The target was major sperm protein from Rhabditida, which forms the filaments that let nematode sperm crawl. Its site combined the face of several strands with a helix and the loop that follows it.

Target sequence: MADKKQYIATDPPEKIKFRPDPQEEQKSYLKITNKSEMKQAFKVKCTRNDLFRIKPATGILDYNQTLTIALIYRGGQEKLPSEERHHFGVYHIPAPEGCTCEGAWAEHYGPPQGEHKLRVVWE

The starting design was an 89-residue minibinder that met this site through its second and fifth helices.

Starting sequence: SGERAALFKRIVAQYEPEAKRAAAGVDLFELTDLARGGEATRERLLALTRPENRPVVRRVFEAARAEGFSEDESARRLSGHFLKFFFNQ

The two are predicted to dock like this:
């Protein structure tokens, strides 16, 4: 029922901070940990691909595996893109043994098993 | 049921190139919020769809109605197909 909290933990849990500098490229780091005994195939998305980049954006996490993901603000803007709300989303589904991330998602229908939304803040 | 899911899938398949294009134009975060909240309606899905893609969304709803799907059921099912198109591009 409320099963999105049972599987992936994120650090930080709710906010991704970037400095209020619209022009410079910046990195913020997100750690994701699979708390589930099943492997999880994840995809990380952002509101605007022209403003942000994610490395790595997909993968599989084993039980208790933690991965550090670089969340990159591309910069190159005259003004902060704060007029729109921006966020990153971590989406995940169970990955059967031997299944690739792409294979697991190709067979999944409907909403992801879990979703973690991380708001972008400019401080 | 599985038979209704297969029927709806066939309806979407009639419009698949246009439906994929429509899905790519929808804000993913709004789409996942709509699907997860259980408040999928025809009007919400049309509002999230770029104007140039609204005709195919309407055609899917019309075809689904002819097969006995309610607007609420069609909205939930079409949103799920949009998510599948998005995550598997």
């Amino acid at each position: 029922m409320a099963d999105k909290k049972q599987y992936i933990a994120t650090d930080p849990p709710e906010k991704i901070k970037f400095r209020p500098d619209p022009q410079e490229e910046q990195k913020s780091y997100l750690k994701i940990t699979n708390k589930s005994e099943m492997k999880q195939a994840f995809k990380v998305k952002c509101t605007r691909n022209d403003l942000f980049r994610i490395k790595p954006a997909t993968g599989i996490l084993d039980y208790n595996q933690t991965l550090t993901i670089a969340l990159i603000y591309r910069g190159g803007q005259e003004k902060l893109p704060s007029e729109e709300r921006h966020h990153f989303g971590v989406y995940h589904i169970p990955a059967p043994e031997g299944c690739t991330c792409e294979g697991a998602w190709a067979e999944h229908y409907g909403p992801p098993q879990g979703e973690h939304k991380l708001r972008v803040v400019w401080e | 049921s599985g038979e209704r899911a297969a029927l709806f899938k066939r309806i979407v398949a009639q419009y698949e190139p246009e439906a994929k294009r429509a899905a790519a134009g929808v804000d993913l975060f709004e789409l996942t919020d709509l699907a997860r909240g259980g408040e999928a309606t025809r009007e919400r899905l049309l509002a999230l769809t770029r104007p140039e893609n609204r005709p195919v969304v309407r055609r899917v709803f019309e075809a689904a109605r002819a097969e006995g799907f309610s607007e609420d059921e069609s909205a939930r099912r079409l949103s799920g197909h949009f998510l599948k198109f998005f995550f598997n591009q």

The target's strands presented Lys43, Lys45, Tyr91, Glu115 and Lys117, its helix supplied Trp105 and Ala106, and its loop ran from His108 to Pro112. Each round made one or two swaps in the reference, the best binder so far. All structures were modeled, and the effects on binding were estimates, untested by experiment.

## Round 1: Phe87Tyr

Binder Phe87, in helix 5, lay against target Lys45, Tyr91, Trp105 and Pro112, with its backbone hydrogen-bonded to Lys43. Tyrosine reduced predicted binding. The variant could not be placed reliably, but the added hydroxyl may have suited these largely nonpolar contacts poorly.

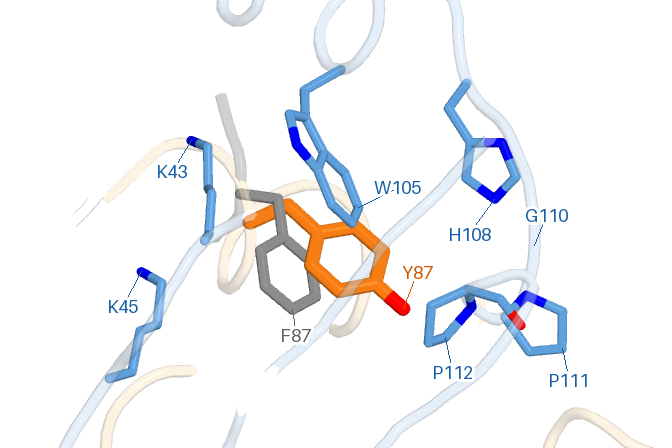
Phe87Tyr, with the old side chain gray, the new one orange, and target residues including Lys45, Trp105 and Pro112 blue. Here and below, any dashes link polar atoms that lie close in one sampled model; some don't hold up in repeat predictions, and the text doesn't count them.

## Round 2: Arg36Thr and Phe87Trp

In helix 2, binder Arg36 formed a salt bridge with target Glu115 and a hydrogen bond to the Pro112 backbone. It became threonine while the binder's Phe87 ring grew to tryptophan. Computed binding went down. No dependable pose emerged, and this round could not separate the swaps.

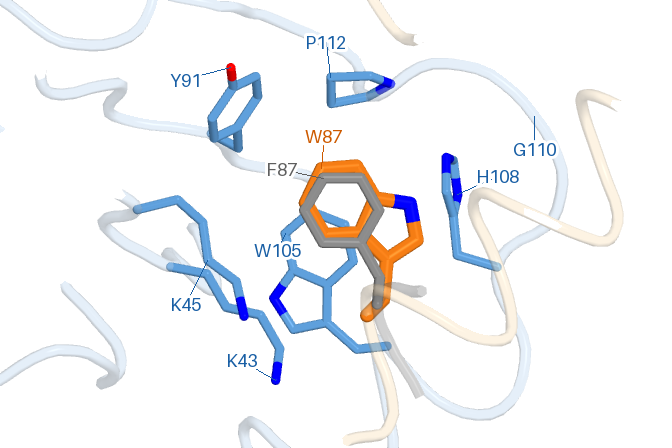
Phe87Trp beside target Lys45, Tyr91 and Trp105.

## Round 3: Phe87Ile

Isoleucine replaced the binder ring that touched target Tyr91 and Trp105. The swap was computed to be strongly unfavorable. Although the binding geometry was uncertain, the result suggested that hydrophobicity was insufficient without a flat ring's shape and reach.

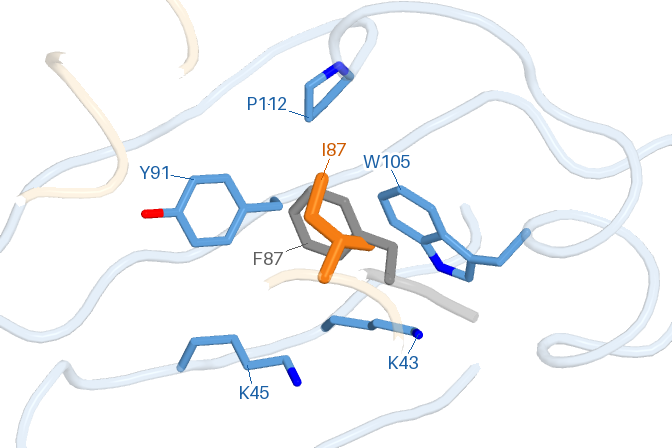
Phe87Ile among target Tyr91, Trp105 and Pro112.

## Round 4: Leu83Met

Binder Leu83, in helix 5, rested on target Pro111. With methionine, predicted binding was essentially unchanged, so leucine stayed. Met83 touched target Gly110 as well as Pro111, while contacts elsewhere came and went, including the loss of binder His81's hydrogen bond to target Tyr109. Gains and losses may have canceled.

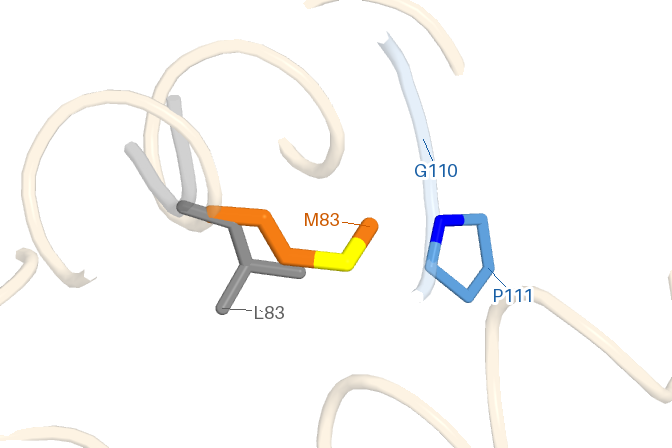
Leu83Met next to target Gly110 and Pro111.

## Round 5: Arg36Tyr

The binder arginine paired with target Glu115 was exchanged for tyrosine. Computed binding went down sharply. The new contacts could not be established, but a rigid, bulky ring may have fitted badly where a flexible chain had lain.

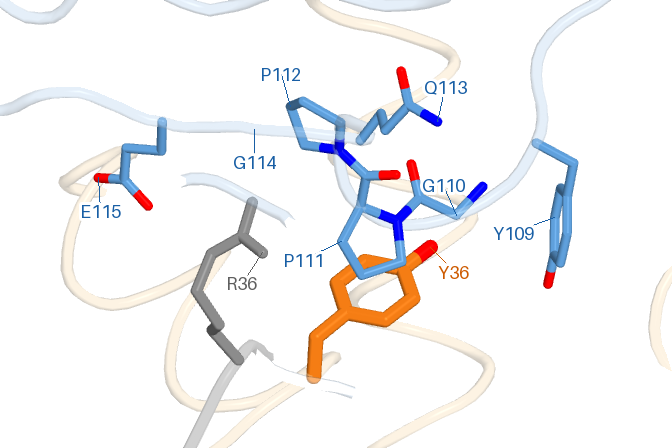
Arg36Tyr overlaid on the reference pose, near target Pro112 and Glu115.

## Round 6: Phe87Trp

Tryptophan was now tried alone in place of binder Phe87, next to target Lys45 and Trp105. Predicted binding was greatly reduced, with no trustworthy pose. The double ring was probably too large. Since the pair in round 2 had fared less badly, Arg36Thr appeared to have softened the penalty.

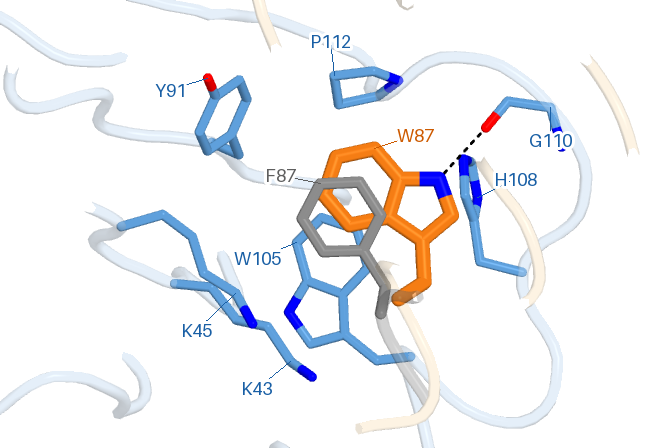
Phe87Trp with target Lys43, Lys45, Tyr91 and Trp105.

## Round 7: Phe87Arg

Arginine took the place of the binder phenylalanine that adjoined target Lys43 and Lys45. This was computed to be highly unfavorable. The complex was too uncertain to inspect, though a positive charge near two lysines was a plausible cause.

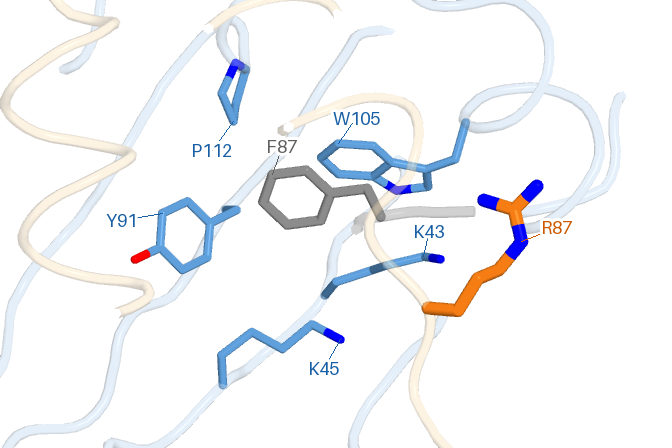
Phe87Arg superimposed on the reference pose, with target Lys43, Lys45 and Trp105.

## Round 8: Arg36Asn and Phe87Gln

Two polar amides replaced binder Arg36, the partner of target Glu115, and binder Phe87, the neighbor of target Trp105. Computed binding went far down, and no clear pose remained. Losing the ring could have accounted for this, but neither swap was tested alone.

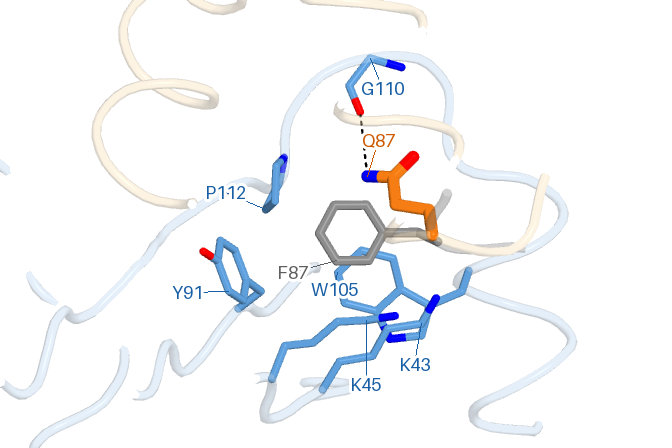
Phe87Gln amid target Lys45, Tyr91 and Trp105.

## Round 9: Leu28Trp and Asn88Leu

Binder Leu28, in helix 2, touched target Lys45 and Tyr91, while binder Asn88, in helix 5, hydrogen-bonded to the backbone of target Trp105 and Ala106. Together the swaps reduced predicted binding severely, leaving the binder's placement in doubt. Tryptophan may have crowded the strands, and a leucine side chain could not make asparagine's bonds. Either could have been responsible.

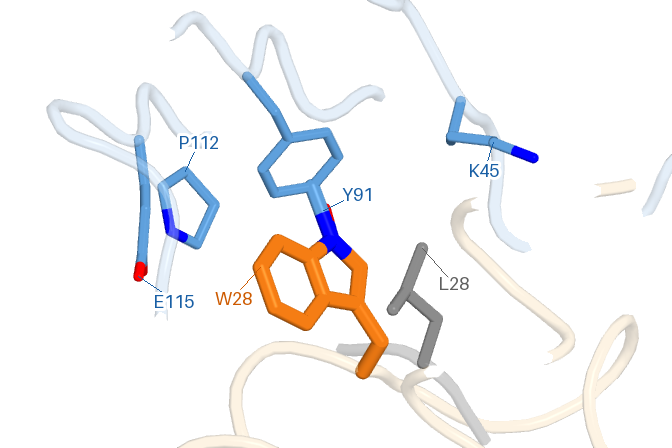
Leu28Trp near target Lys45 and Tyr91.

## Round 10: Arg36Met

Methionine replaced binder Arg36, which had made polar contacts with target Pro112 and Glu115. Predicted binding improved, and this variant became the reference. Met36 lay along target Pro112, Gly114 and Glu115, and binder Asp33 gained a salt bridge to target Lys117. A slender, flexible, nonpolar chain apparently suited this surface well enough to make arginine's salt bridge dispensable.

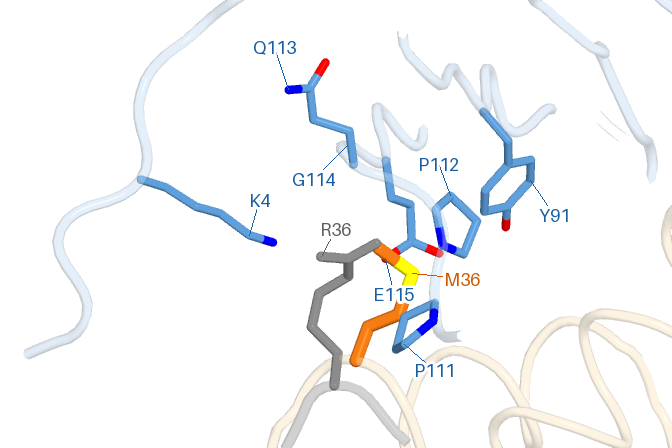
Arg36Met alongside target Pro112, Gly114 and Glu115.

## Round 11: Phe87Trp

In the new reference, binder Phe87 still met target Lys45, Tyr91, Trp105 and Pro112. Tryptophan was again computed to be strongly unfavorable. It kept the same partners, although binder Asn88 stopped packing against target Trp105. The contacts explained little of so large a drop; strain from the bigger ring was one possibility.

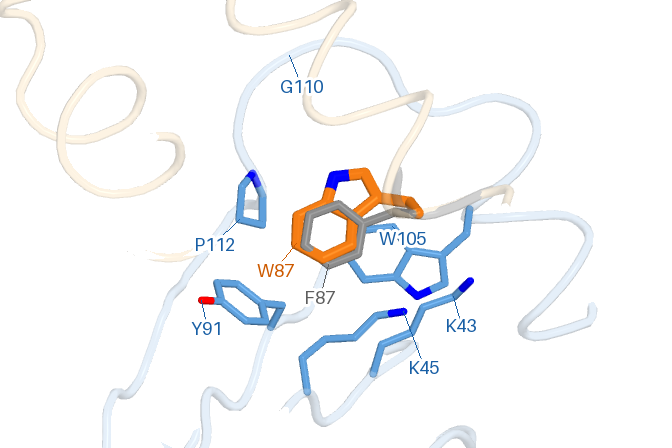
Phe87Trp facing target Tyr91, Trp105 and Pro112.

## Round 12: Asn88Tyr

Tyrosine replaced the binder asparagine that bonded to the backbone of target Trp105 and Ala106. Computed binding went down. Tyr88 leaned on target Trp105 and His108 and bonded to the Gly110 backbone, but asparagine's bonds were gone, as were those from binder Lys84 to the target backbone. The new packing seemingly did not repay these losses.

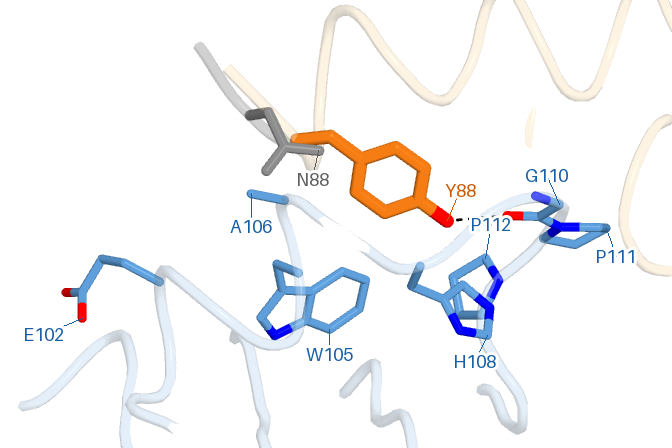
Asn88Tyr with target Trp105, Ala106, His108 and Gly110.

## Round 13: Thr32Tyr and Met36Tyr

Binder Thr32 touched target Tyr91 and hydrogen-bonded to Glu115; one turn along helix 2, binder Met36 covered target Pro112, Gly114 and Glu115. With tyrosine at both positions, predicted binding was much reduced. No reliable pose showed why, but crowding would have been consistent with round 5.

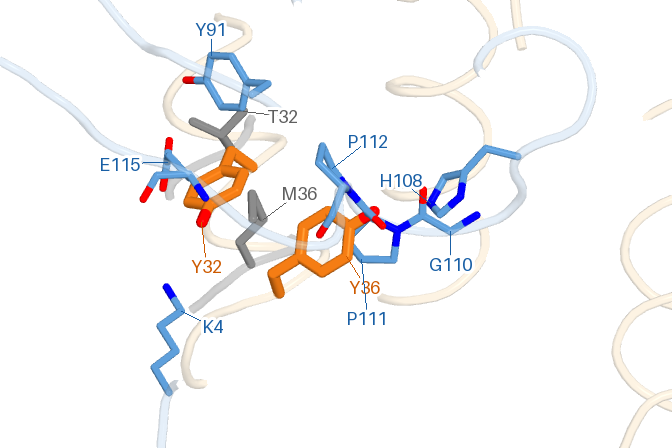
Thr32Tyr and Met36Tyr overlaid on the reference pose, near target Tyr91, Pro112 and Glu115.

## Round 14: Phe29Met

Binder Phe29, in helix 2, spread across target Cys46, Thr47, His87, Phe88, Gly89 and Lys117. The swap to methionine was computed to be unfavorable. Met29 reached only target His87 and Lys117, so poorer coverage of the strands was a possible cause in this setting.

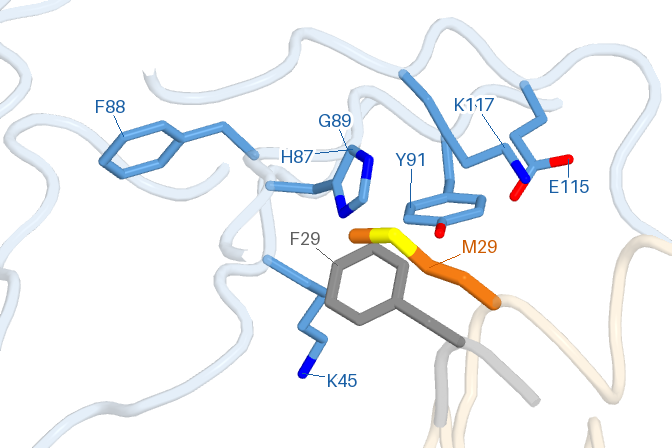
Phe29Met opposite target His87, Gly89 and Lys117.

## Round 15: Lys84His

In helix 5, binder Lys84 bonded to the backbone of target Ala106 and His108 and lay against Tyr109. Histidine sent computed binding up substantially and joined Met36 in the reference. His84 kept the bond to target His108, packed against Ala106 and Tyr109, and hydrogen-bonded to Tyr109. Binder Gly80 also gained a backbone-to-backbone bond with target Gly110. The compact polar ring probably seated the helix more snugly against the loop.

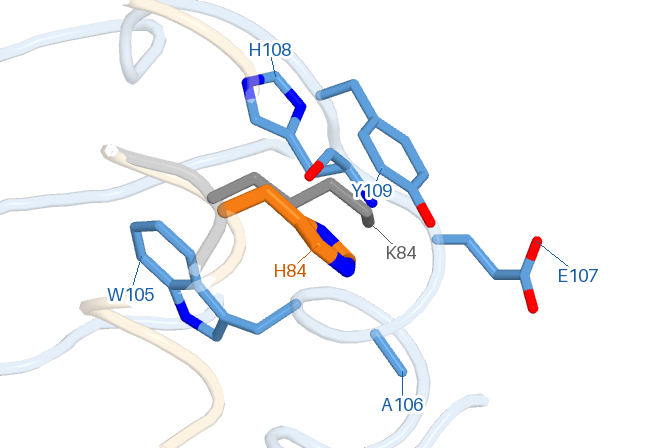
Lys84His beside target Ala106, His108 and Tyr109.

## Round 16: Asn88Asp

Binder Asn88, still bonded to the backbone of target Trp105 and Ala106, became the similarly shaped aspartate. Predicted binding was reduced. Asp88 made no lasting contact with the target, probably because a carboxylate, unlike an amide, cannot donate hydrogen bonds to backbone carbonyls.

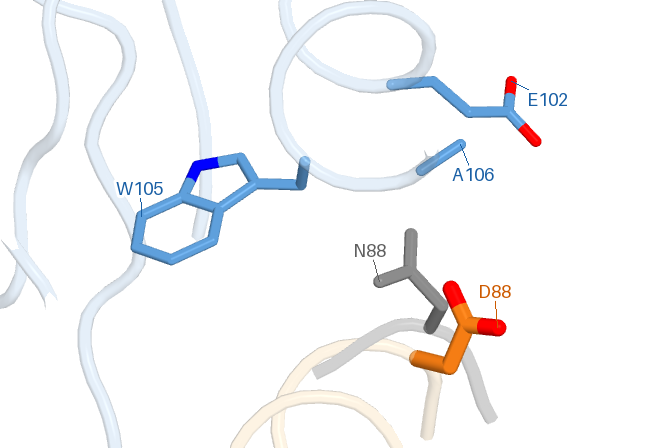
Asn88Asp near target Glu102, Trp105 and Ala106.

## Round 17: Gly37Trp and Phe87Glu

Binder Gly37, in helix 2, had no regular target partner, whereas binder Phe87 nestled among target Lys43, Lys45, Tyr91, Trp105 and Pro112. The pair of swaps was computed to be very unfavorable. Trp37 found no stable contact, and Glu87 retained only the backbone bond to target Lys43 and packing with Trp105. Loss of the ring was the likelier cause, though it was not isolated.

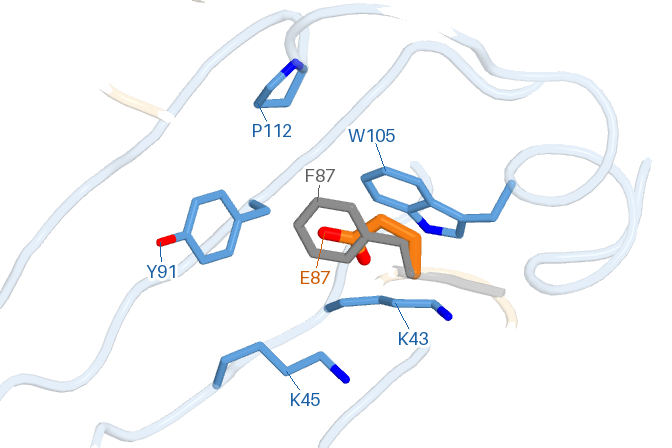
Phe87Glu among target Lys43, Lys45 and Trp105.

## Round 18: Phe29Met and Gly37Arg

Binder Phe29 now touched target Lys45, Cys46, Thr47, His87 and Lys117, while binder Gly37 remained unengaged. Predicted binding improved, and both swaps entered the reference. Met29 again reached only target His87 and Lys117, and Arg37 had no persistent partner. Binder Leu28 and Thr32 gained packing, although Thr32 lost its hydrogen bond to target Glu115.

These contacts did not clearly explain the gain. Phe29Met alone had been unfavorable in round 14, but that preceded His84, so the difference could not be assigned simply to Arg37.

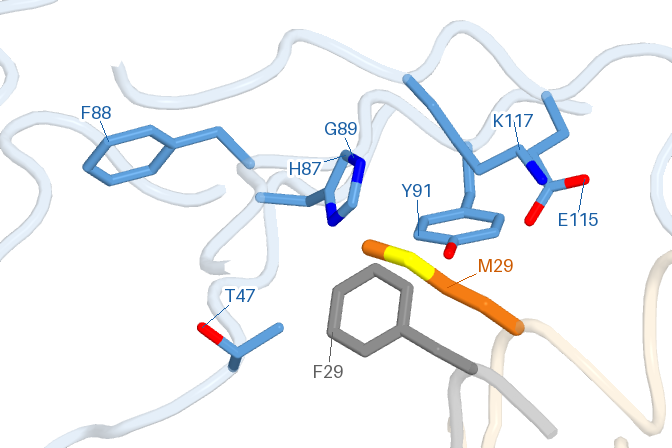
Phe29Met with target Thr47, His87 and Lys117.

## Round 19: Lys9Arg

From helix 1, binder Lys9 both packed against and hydrogen-bonded to target Tyr109. Arginine left computed binding about level and was not kept. It preserved the packing without the hydrogen bond, suggesting that this bond contributed little.

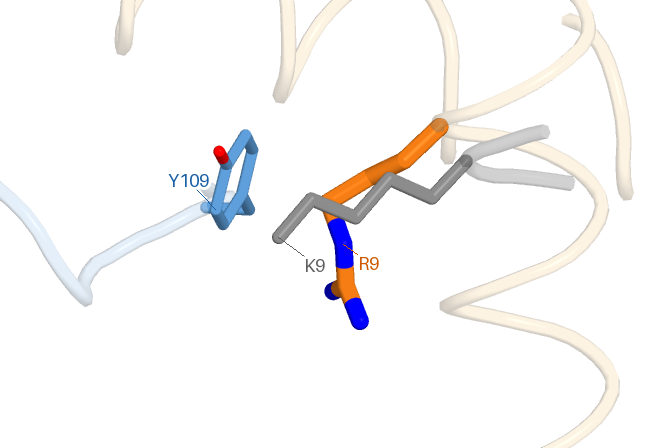
Lys9Arg next to target Tyr109.

## The overall best design

The best design carried Phe29Met, Arg36Met, Gly37Arg and Lys84His, and its predicted binding was greatly improved over the start.

Final sequence: SGERAALFKRIVAQYEPEAKRAAAGVDLMELTDLAMRGEATRERLLALTRPENRPVVRRVFEAARAEGFSEDESARRLSGHFLHFFFNQ

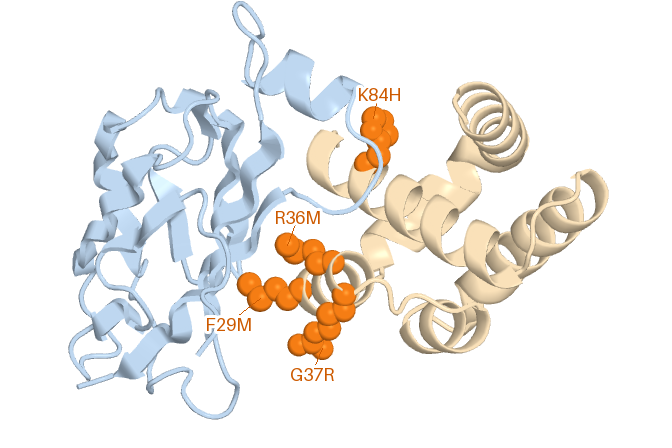
The final complex, with the target pale blue, the binder pale orange and the side chains changed from the start as orange spheres.

## What the target wanted

On binder helix 5, the predictions favored phenylalanine at position 87, against target Lys45, Tyr91 and Trp105. Every variant that replaced it fared worse, even with another aromatic. They also favored polar side chains able to donate hydrogen bonds to the target backbone: histidine at 84, which also packed against target Tyr109, and asparagine at 88 over aspartate or tyrosine.

On binder helix 2, the predictions favored flexible, nonpolar methionine at 36, and disfavored the variants with bulky rings at 28, 32 or 36, although the rings at 28 and 32 were never tried alone. Methionine at 29 was favored only alongside Arg37 and His84. Binder positions 9 and 83 tolerated conservative swaps. The main things to avoid, by these predictions, were disturbing Phe87, crowding helix 2 against the target, and giving up hydrogen bonds to the target backbone without a good replacement.